# Side-chain changes in a minibinder against a Mov34/MPN/PAD-1 family protein

The target is a Mov34/MPN/PAD-1 family protein from Gammaproteobacteria.

Target sequence: MDAITPENLKTMFEHGVRQYPQECCGMLFSNGGVHQATNIQQQLHEQNPEVYERGADMGYAFSISDIKLLANSFETPNPAVVIYHSHPDVGAYFSEEDKSKALFCGEPVYPVSYLVLDIRKGAPFGAKLFHFFDSDFHCTETFDEEGRRVNQLRTMST

Starting binder sequence: GVDEIYNKDEVRVYMERRLKRGKGDIRSQIERFREEIEEVPPARRKYLQELADELEKLYERWRRRR

Predicted complex (target, then binder):
């Protein structure tokens, strides 16, 4: 994902640190611009806990205005290419809950990759990018806490 | 999965995008969604049935405009 740079990943990490111990969420556009969204999951949970069982410490949700921003971007020269959110104290993995949120009847709701920020004890620990292909989400890129891509393993013959 | 619920606004906006492009078997997708609702806990069924009804209304309005 060429749109992810050390500079904008630092912006996303800072967003995750500010929201810790809650999840942050937002989107990255093809030109490298970052939109830092408001996570409304806590409000949804408080309004209807039987439907929204998770608070903002374990989930995220966009407002309707941010959903419209995201969806409308796909009709522009500067579409969203990544949805990001943070995992406080649990690591950068794409959970079954993250997968089910990203799909409707097995189809991706948005034509984007998902970036998960690893935020532990109020500090960034790295990030992983996930993309849907071959009927599942796969980790396609890994980043360190400074926003640099982690190199592939160098030893294949030993 | 029952641990995460569909966000009504996200699914409705997704469906509006699909209808605008006129692509795929949209009626069949809504039917599969109604079948999925039968598998969820009773506490969430009303919420998801309301969403399915909203998607059906969007589909019927789009079909009539063709």
């Amino acid at each position: 994902m060429d749109a992810i740079t050390p500079e904008n990943l630092k912006t996303m990490f800072e967003h995750g640190v500010r929201q810790y111990p809650q999840e942050c969420c937002g989107m990255l556009f093809s030109n490298g611009g970052v939109h830092q969204a408001t996570n409304i999951q806590q409000q949804l949970h408080e309004q209807n806990p039987e439907v929204y069982e998770r608070g903002a410490d374990m989930g995220y949700a966009f407002s309707i205005s941010d959903i419209k921003l995201l969806a409308n971007s796909f009709e522009t020269p500067n579409p969203a290419v990544v949805i990001y959110h943070s995992h406080p104290d649990v690591g950068a993995y794409f959970s079954e809950e993250d997968k089910s949120k990203a799909l409707f009847c097995g189809e991706p709701v948005y034509p984007v990759s998902y970036l998960v920020l690893d935020i532990r004890k109020g500090a960034p620990f790295g990030a992983k990018l996930f993309h849907f292909f071959d009927s599942d989400f796969h980790c396609t890129e890994t980043f360190d806490e400074e926003g640099r891509r982690v190199n592939q393993l160098r030893t294949m013959s030993t | 999965g029952v641990d995460e619920i569909y966000n009504k606004d996200e699914v409705r906006v997704y469906m509006e995008r699909r209808l605008k492009r006129g692509k795929g078997d949209i009626r069949s997708q809504i039917e599969r969604f109604r079948e999925e609702i039968e598998e969820v806990p009773p506490a969430r069924r009303k919420y998801l049935q309301e969403l399915a009804d909203e998607l059906e209304k969007l589909y019927e309005r789009w079909r009539r405009r063709r």

Every structure and outcome described here is a computational prediction rather than a measurement.

## 1. E10H/R44I

Glu10, in the binder's first helix, forms a salt bridge with target Lys101, hydrogen-bonds to Tyr110 and lies against Ile67. Arg44, in its third helix, pairs with target Glu53. Replacing both is predicted to be severely damaging, and the starting design remains the parent sequence. No reliable binding position emerges. Neither replacement keeps the original charge, a plausible cause, though their effects cannot be separated.

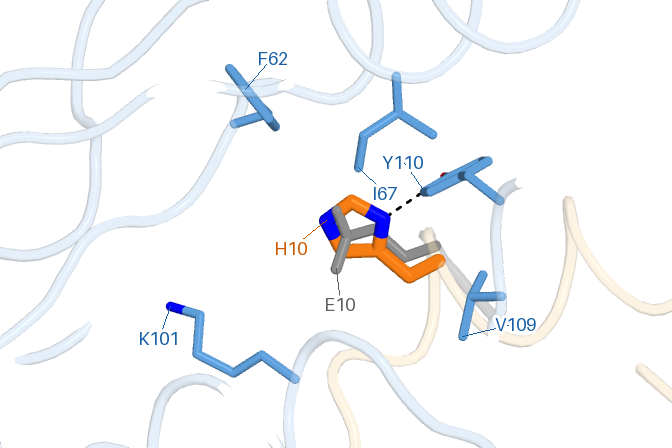
E10H near target Ile67, Lys101 and Tyr110, with the old side chain gray, the new one orange and target residues blue. Throughout, dashed lines are the polar contacts of just the one model drawn; the text follows the consensus of the predictions, so the two can differ.

## 2. Y14I/Y47Q

Binder Tyr14, in the first helix, rests on target Phe104 and Val109, while Tyr47, in the third, meets target Val51 and hydrogen-bonds to Tyr52. The prediction for this pair is severely damaging, so both tyrosines stay. The binder's placement becomes uncertain, perhaps because neither replacement offers a broad ring to cover these target loops.

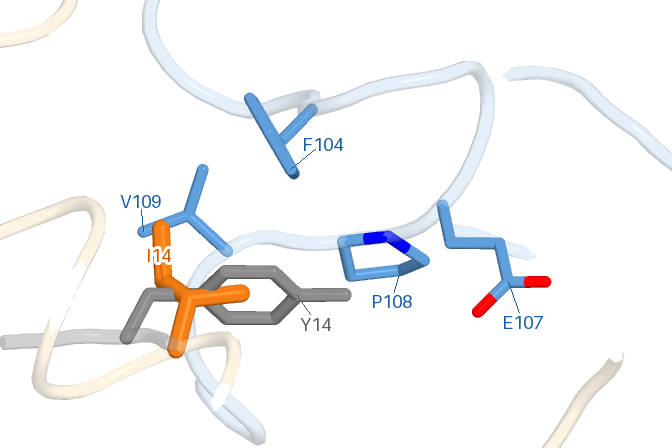
Y14I beside target Phe104, Glu107, Pro108 and Val109.

## 3. E10R

Here only binder Glu10, the partner of target Lys101 and Tyr110, is replaced. This change is predicted to be severely damaging and is discarded. No dependable complex is obtained. Arginine would bring a larger, positive group toward Lys101, probably turning attraction into repulsion.

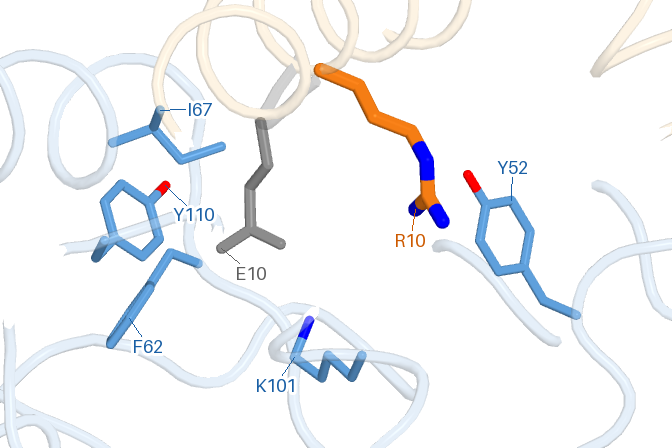
E10R, overlaid on the parent's pose, near target Ile67, Lys101 and Tyr110.

## 4. D3N/R44K/R66Q

Asp3 and Arg66 lie in the binder's terminal loops without lasting target contacts, whereas Arg44 forms the salt bridge to target Glu53. Together the changes are predicted to be advantageous, and all enter the parent sequence.

Lys44 preserves the salt bridge and also lies against Glu53 and Val51, while Asn3 and Gln66 have no persistent partners. A slimmer positive side chain may fit this loop better, but the gain belongs to the set as a whole.

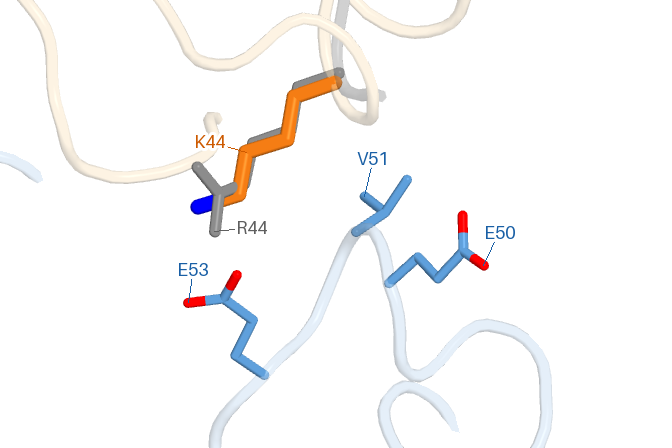
R44K beside target Glu50, Val51 and Glu53.

## 5. Y14K/E36K

In the current parent sequence, Tyr14 contacts target Phe104 and Val109 and hydrogen-bonds to Glu107. Glu36, in the binder's second helix, only grazes target Cys105. Lysines at both positions are predicted to be highly damaging and are not kept.

Lys14 still reaches Phe104 and Val109, but its hydrogen bond goes to the backbone of target Pro108. Lys36 has no regular contact, and binder Glu10 loses its hydrogen bond to Tyr110. A flexible chain may reach the same neighbors as a ring without supporting them as well.

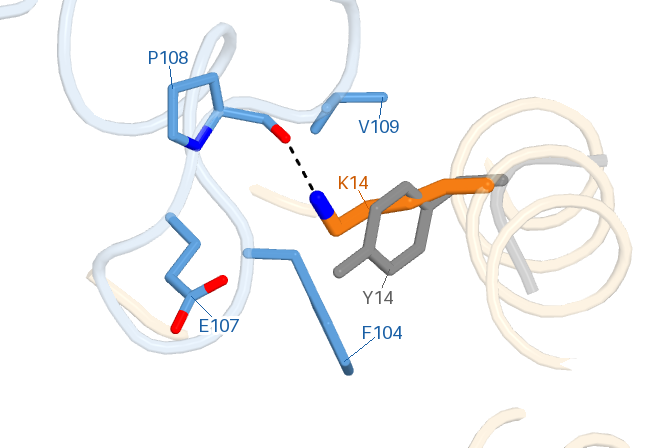
Y14K among target Phe104, Glu107, Pro108 and Val109.

## 6. E10P

Proline replaces binder Glu10, which touches target Ile67, Lys101 and Tyr110. A severely damaging effect is predicted, leaving the parent sequence unchanged. The binder cannot be placed with confidence. Proline can make neither the salt bridge nor the side-chain hydrogen bond, and it may also distort the helix.

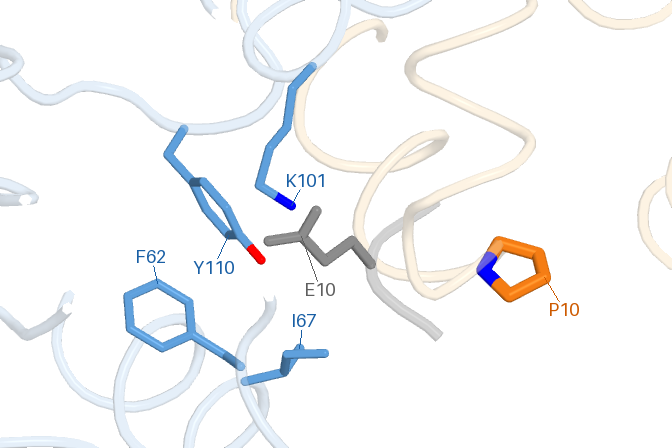
E10P, superimposed on the parent's pose, near target Ile67, Lys101 and Tyr110.

## 7. V11I

Val11, in the binder's first helix, sits against target Phe104. Isoleucine here is predicted to be advantageous and joins the parent sequence. Ile11 keeps the same partner, although binder Glu10 loses contact with target Ile67. The added carbon probably fills the space beside the aromatic ring more completely, improving an existing hydrophobic contact.

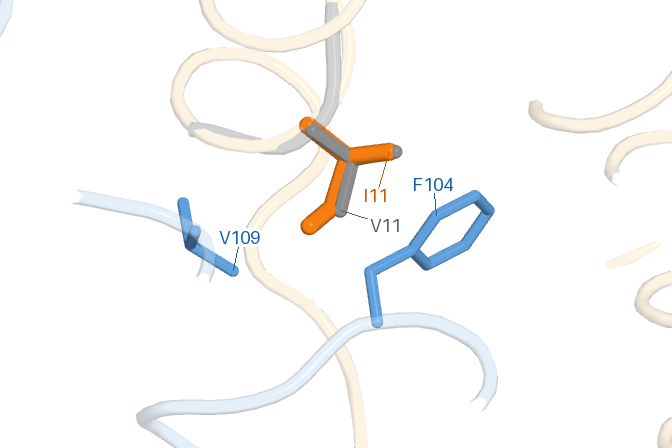
V11I next to target Phe104 and Val109.

## 8. R17E/R32K/F33H

Arg17, in the binder's first helix, lies along target Ala71 and Phe74. In the second helix, Arg32 brushes target Cys105 and Phe33 meets Phe104. The combination is predicted to be strongly damaging and is dropped.

Glu17 brings a negative charge close to target Glu75. Lys32 contacts Cys105 and hydrogen-bonds to its backbone, His33 stays on Phe104, and binder Glu10 and Met15 gain contacts with Ile67 and Phe104, respectively. Repulsion at position 17 or a more polar ring at position 33 could outweigh these additions.

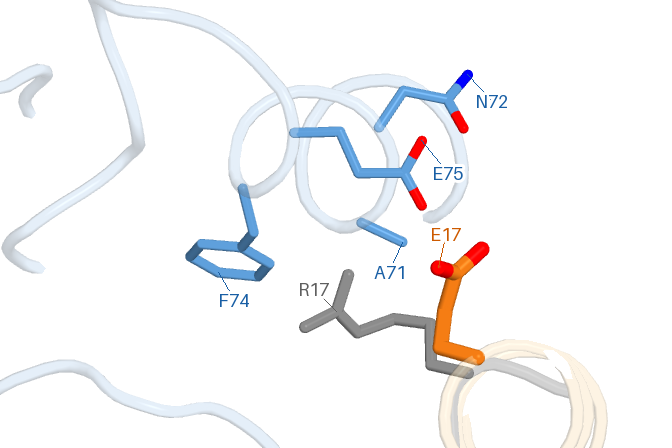
R17E near target Ala71, Phe74 and Glu75.

## 9. Y6F/D9G/Y47L

Tyr6, in the binder's N-terminal loop, touches target Phe104, and Asp9, in the first helix, touches target Ile64. Binder Tyr47 rests on Val51 and Tyr52, hydrogen-bonding to the latter. This variant is predicted to be severely damaging and is set aside. It yields no trustworthy binding arrangement. Both tyrosines lose their hydroxyls and glycine tends to loosen a helix, so several causes are possible.

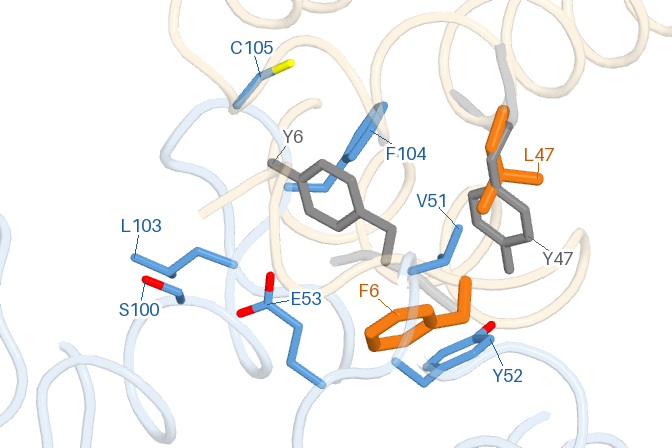
Y6F and Y47L, overlaid on the parent's pose, with target Val51, Tyr52, Leu103 and Phe104.

## 10. E10Q/F33L/Y47K

Binder Glu10 engages target Lys101 and Tyr110, Phe33 contacts Phe104, and Tyr47 holds Val51 and Tyr52. Changing all three is predicted to be very damaging, and the parent sequence stands.

Gln10 touches Ile67 and Tyr110 without the former salt bridge or hydrogen bond. Leu33 hardly reaches Phe104, Lys47 has no stable partner, and binder Lys44 no longer lies snugly against Glu53. A new salt bridge from binder Arg18 to target Glu107 apparently cannot offset losses spread across the interface.

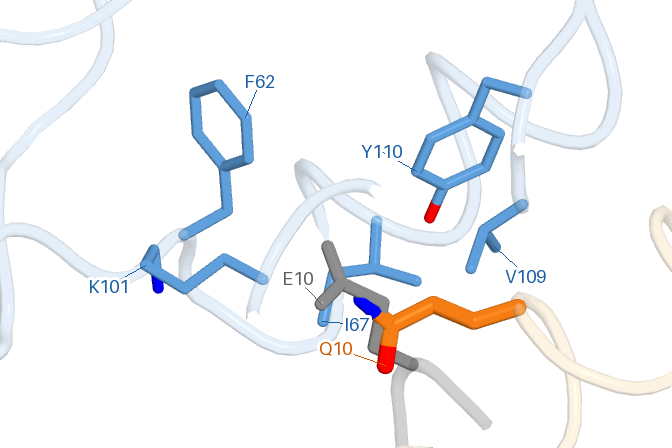
E10Q beside target Ile67, Lys101 and Tyr110.

## 11. E10D/Y47K

These changes shorten binder Glu10, which bonds to target Lys101 and Tyr110, and replace the Tyr47 ring lying on Val51 and Tyr52. They too are predicted to be severely damaging, and neither is retained.

Asp10 contacts Ile67 and keeps the Tyr110 hydrogen bond, but the Lys101 salt bridge is gone. Lys47 merely skims target Asn48 and Val51, and binder Arg18 again pairs with Glu107. Aspartate seems too short to reach Lys101, although the loss of Tyr47 may matter as much.

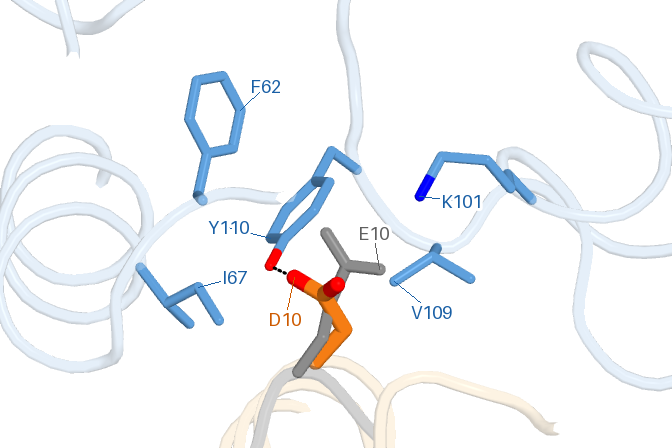
E10D with target Ile67, Lys101 and Tyr110.

## 12. E36M

Binder Glu36 now rests against target Cys105. Methionine is predicted to be tolerated, with essentially no change, so the parent sequence keeps glutamate. Met36 makes only glancing contact with Cys105, suggesting that this peripheral position gains little from a hydrophobic side chain.

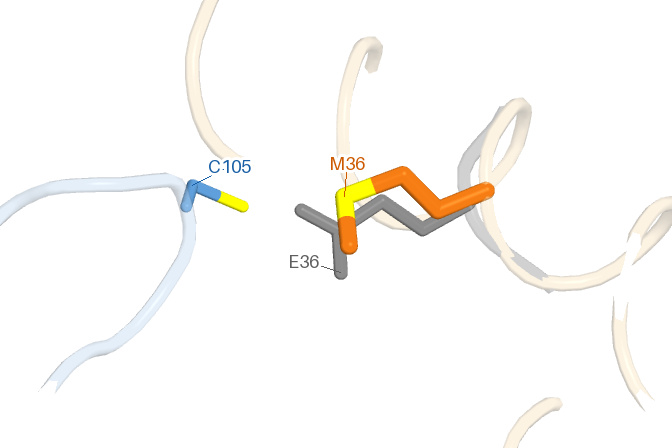
E36M near target Cys105.

## 13. I5S/N7Q

In the binder's N-terminal loop, Ile5 lies on target Val51 and Tyr52, while Asn7 makes faint contact with target Leu44, Tyr52, Ala61, Phe62 and Ile67. The predicted effect of the pair is advantageous, and both changes pass into the parent sequence.

Ser5 retains its neighbors, and Gln7 settles against Leu44 and hydrogen-bonds to the Phe62 backbone. Binder Asn3 now contacts target Ser100 and hydrogen-bonds to it and to Glu97, while Tyr47 loses its close fit against Tyr52. Glutamine's reach and the smaller serine may together let the loop seat itself better, but neither change is tested alone.

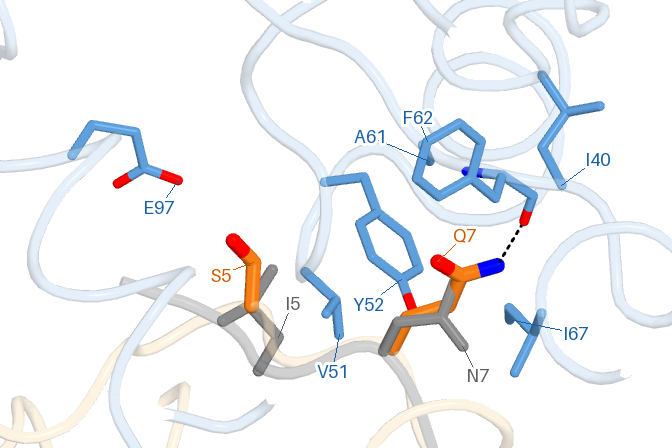
N7Q and I5S near target Val51, Tyr52, Phe62 and Glu97.

## 14. K20R

Lys20, in the binder's first helix, forms a salt bridge with target Glu75. Arginine is predicted to be tolerated, with no clear gain, and lysine stays. Arg20 makes the same salt bridge, so either positive group appears to serve.

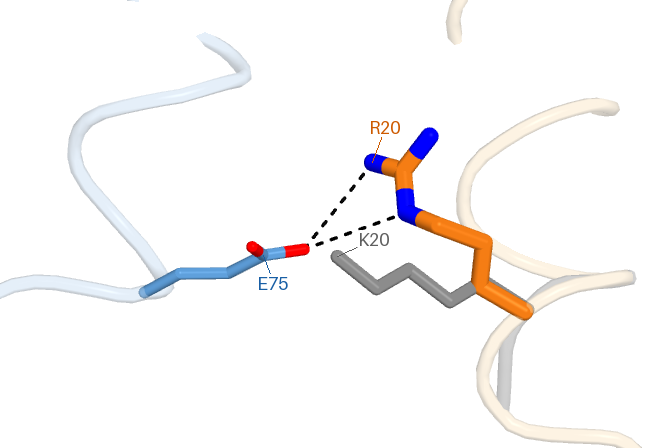
K20R beside target Glu75.

## 15. Q29F/K44I

Gln29, in the binder's second helix, contacts target Phe104 and Cys105 and hydrogen-bonds to the Phe104 backbone. Binder Lys44 pairs with target Glu53. These hydrophobic replacements are predicted to be severely damaging and are not adopted. The model finds no convincing placement. Neither new side chain can reproduce the polar interaction it displaces, and either loss could be responsible.

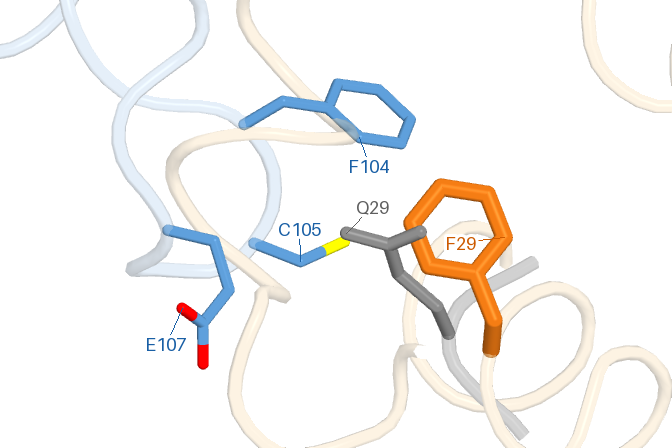
Q29F, laid over the parent's pose, near target Phe104, Cys105 and Glu107.

## 16. N3K/Y6W/L55E

Binder Asn3 hydrogen-bonds to target Glu97 and Ser100 and touches Lys101. Binder Tyr6 contacts Phe104 and hydrogen-bonds to the Leu103 backbone, while its own backbone bonds to target Tyr52. Leu55, in the third helix, also meets Phe104. The predicted result is severely damaging, and the parent sequence is retained.

The binding geometry is left unresolved. Lysine could repel Lys101, tryptophan could crowd the loop, and glutamate would put charge against a hydrophobic ring.

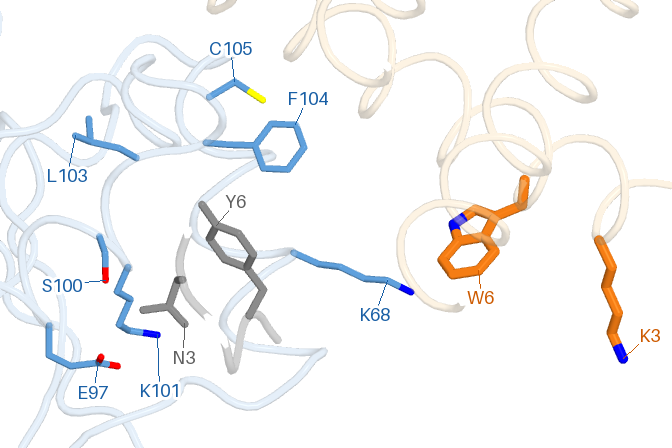
Y6W and N3K, overlaid on the parent's pose, near target Glu97, Ser100, Lys101 and Phe104.

## The resulting design

The best design overall is variant 13, which carries D3N/I5S/N7Q/V11I/R44K/R66Q. It is predicted to be far better than the starting design, and its interface is modelled with confidence.

Final binder sequence: GVNESYQKDEIRVYMERRLKRGKGDIRSQIERFREEIEEVPPAKRKYLQELADELEKLYERWRRRQ

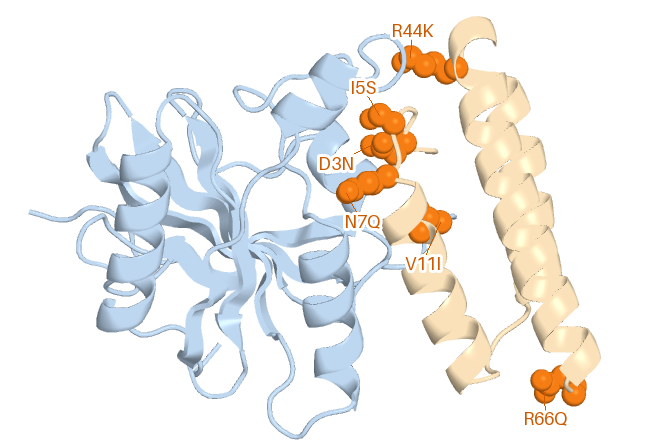
The final complex, with the target pale blue, the binder pale orange and side chains that differ from the start as orange spheres.

## What the target asks of a binder

The predictions favor a hydrophobic enclosure around target Phe104, built from binder Tyr6, Ile11, Tyr14, Phe33 and Leu55, with Gln29 bonding to its backbone. Isoleucine is preferred to valine at position 11. Every variant lacking Tyr14 or Tyr47, the latter facing target Val51 and Tyr52, fares much worse, though always with other changes present.

Around this core, the predictions favor complementary charges. Binder position 10 needs glutamate, whose charge and length suit target Lys101 and Tyr110. Positive side chains at binder positions 20 and 44 match target Glu75 and Glu53. In the N-terminal loop, the polar combination of Asn3, Ser5 and Gln7 is favored, reaching target Glu97, Ser100 and the Phe62 backbone.

The predictions argue most directly against arginine or proline at position 10. Combined changes also caution against acid at position 17 near Glu75, charge beside Phe104, and hydrophobic replacements for the polar partners at positions 29 and 44.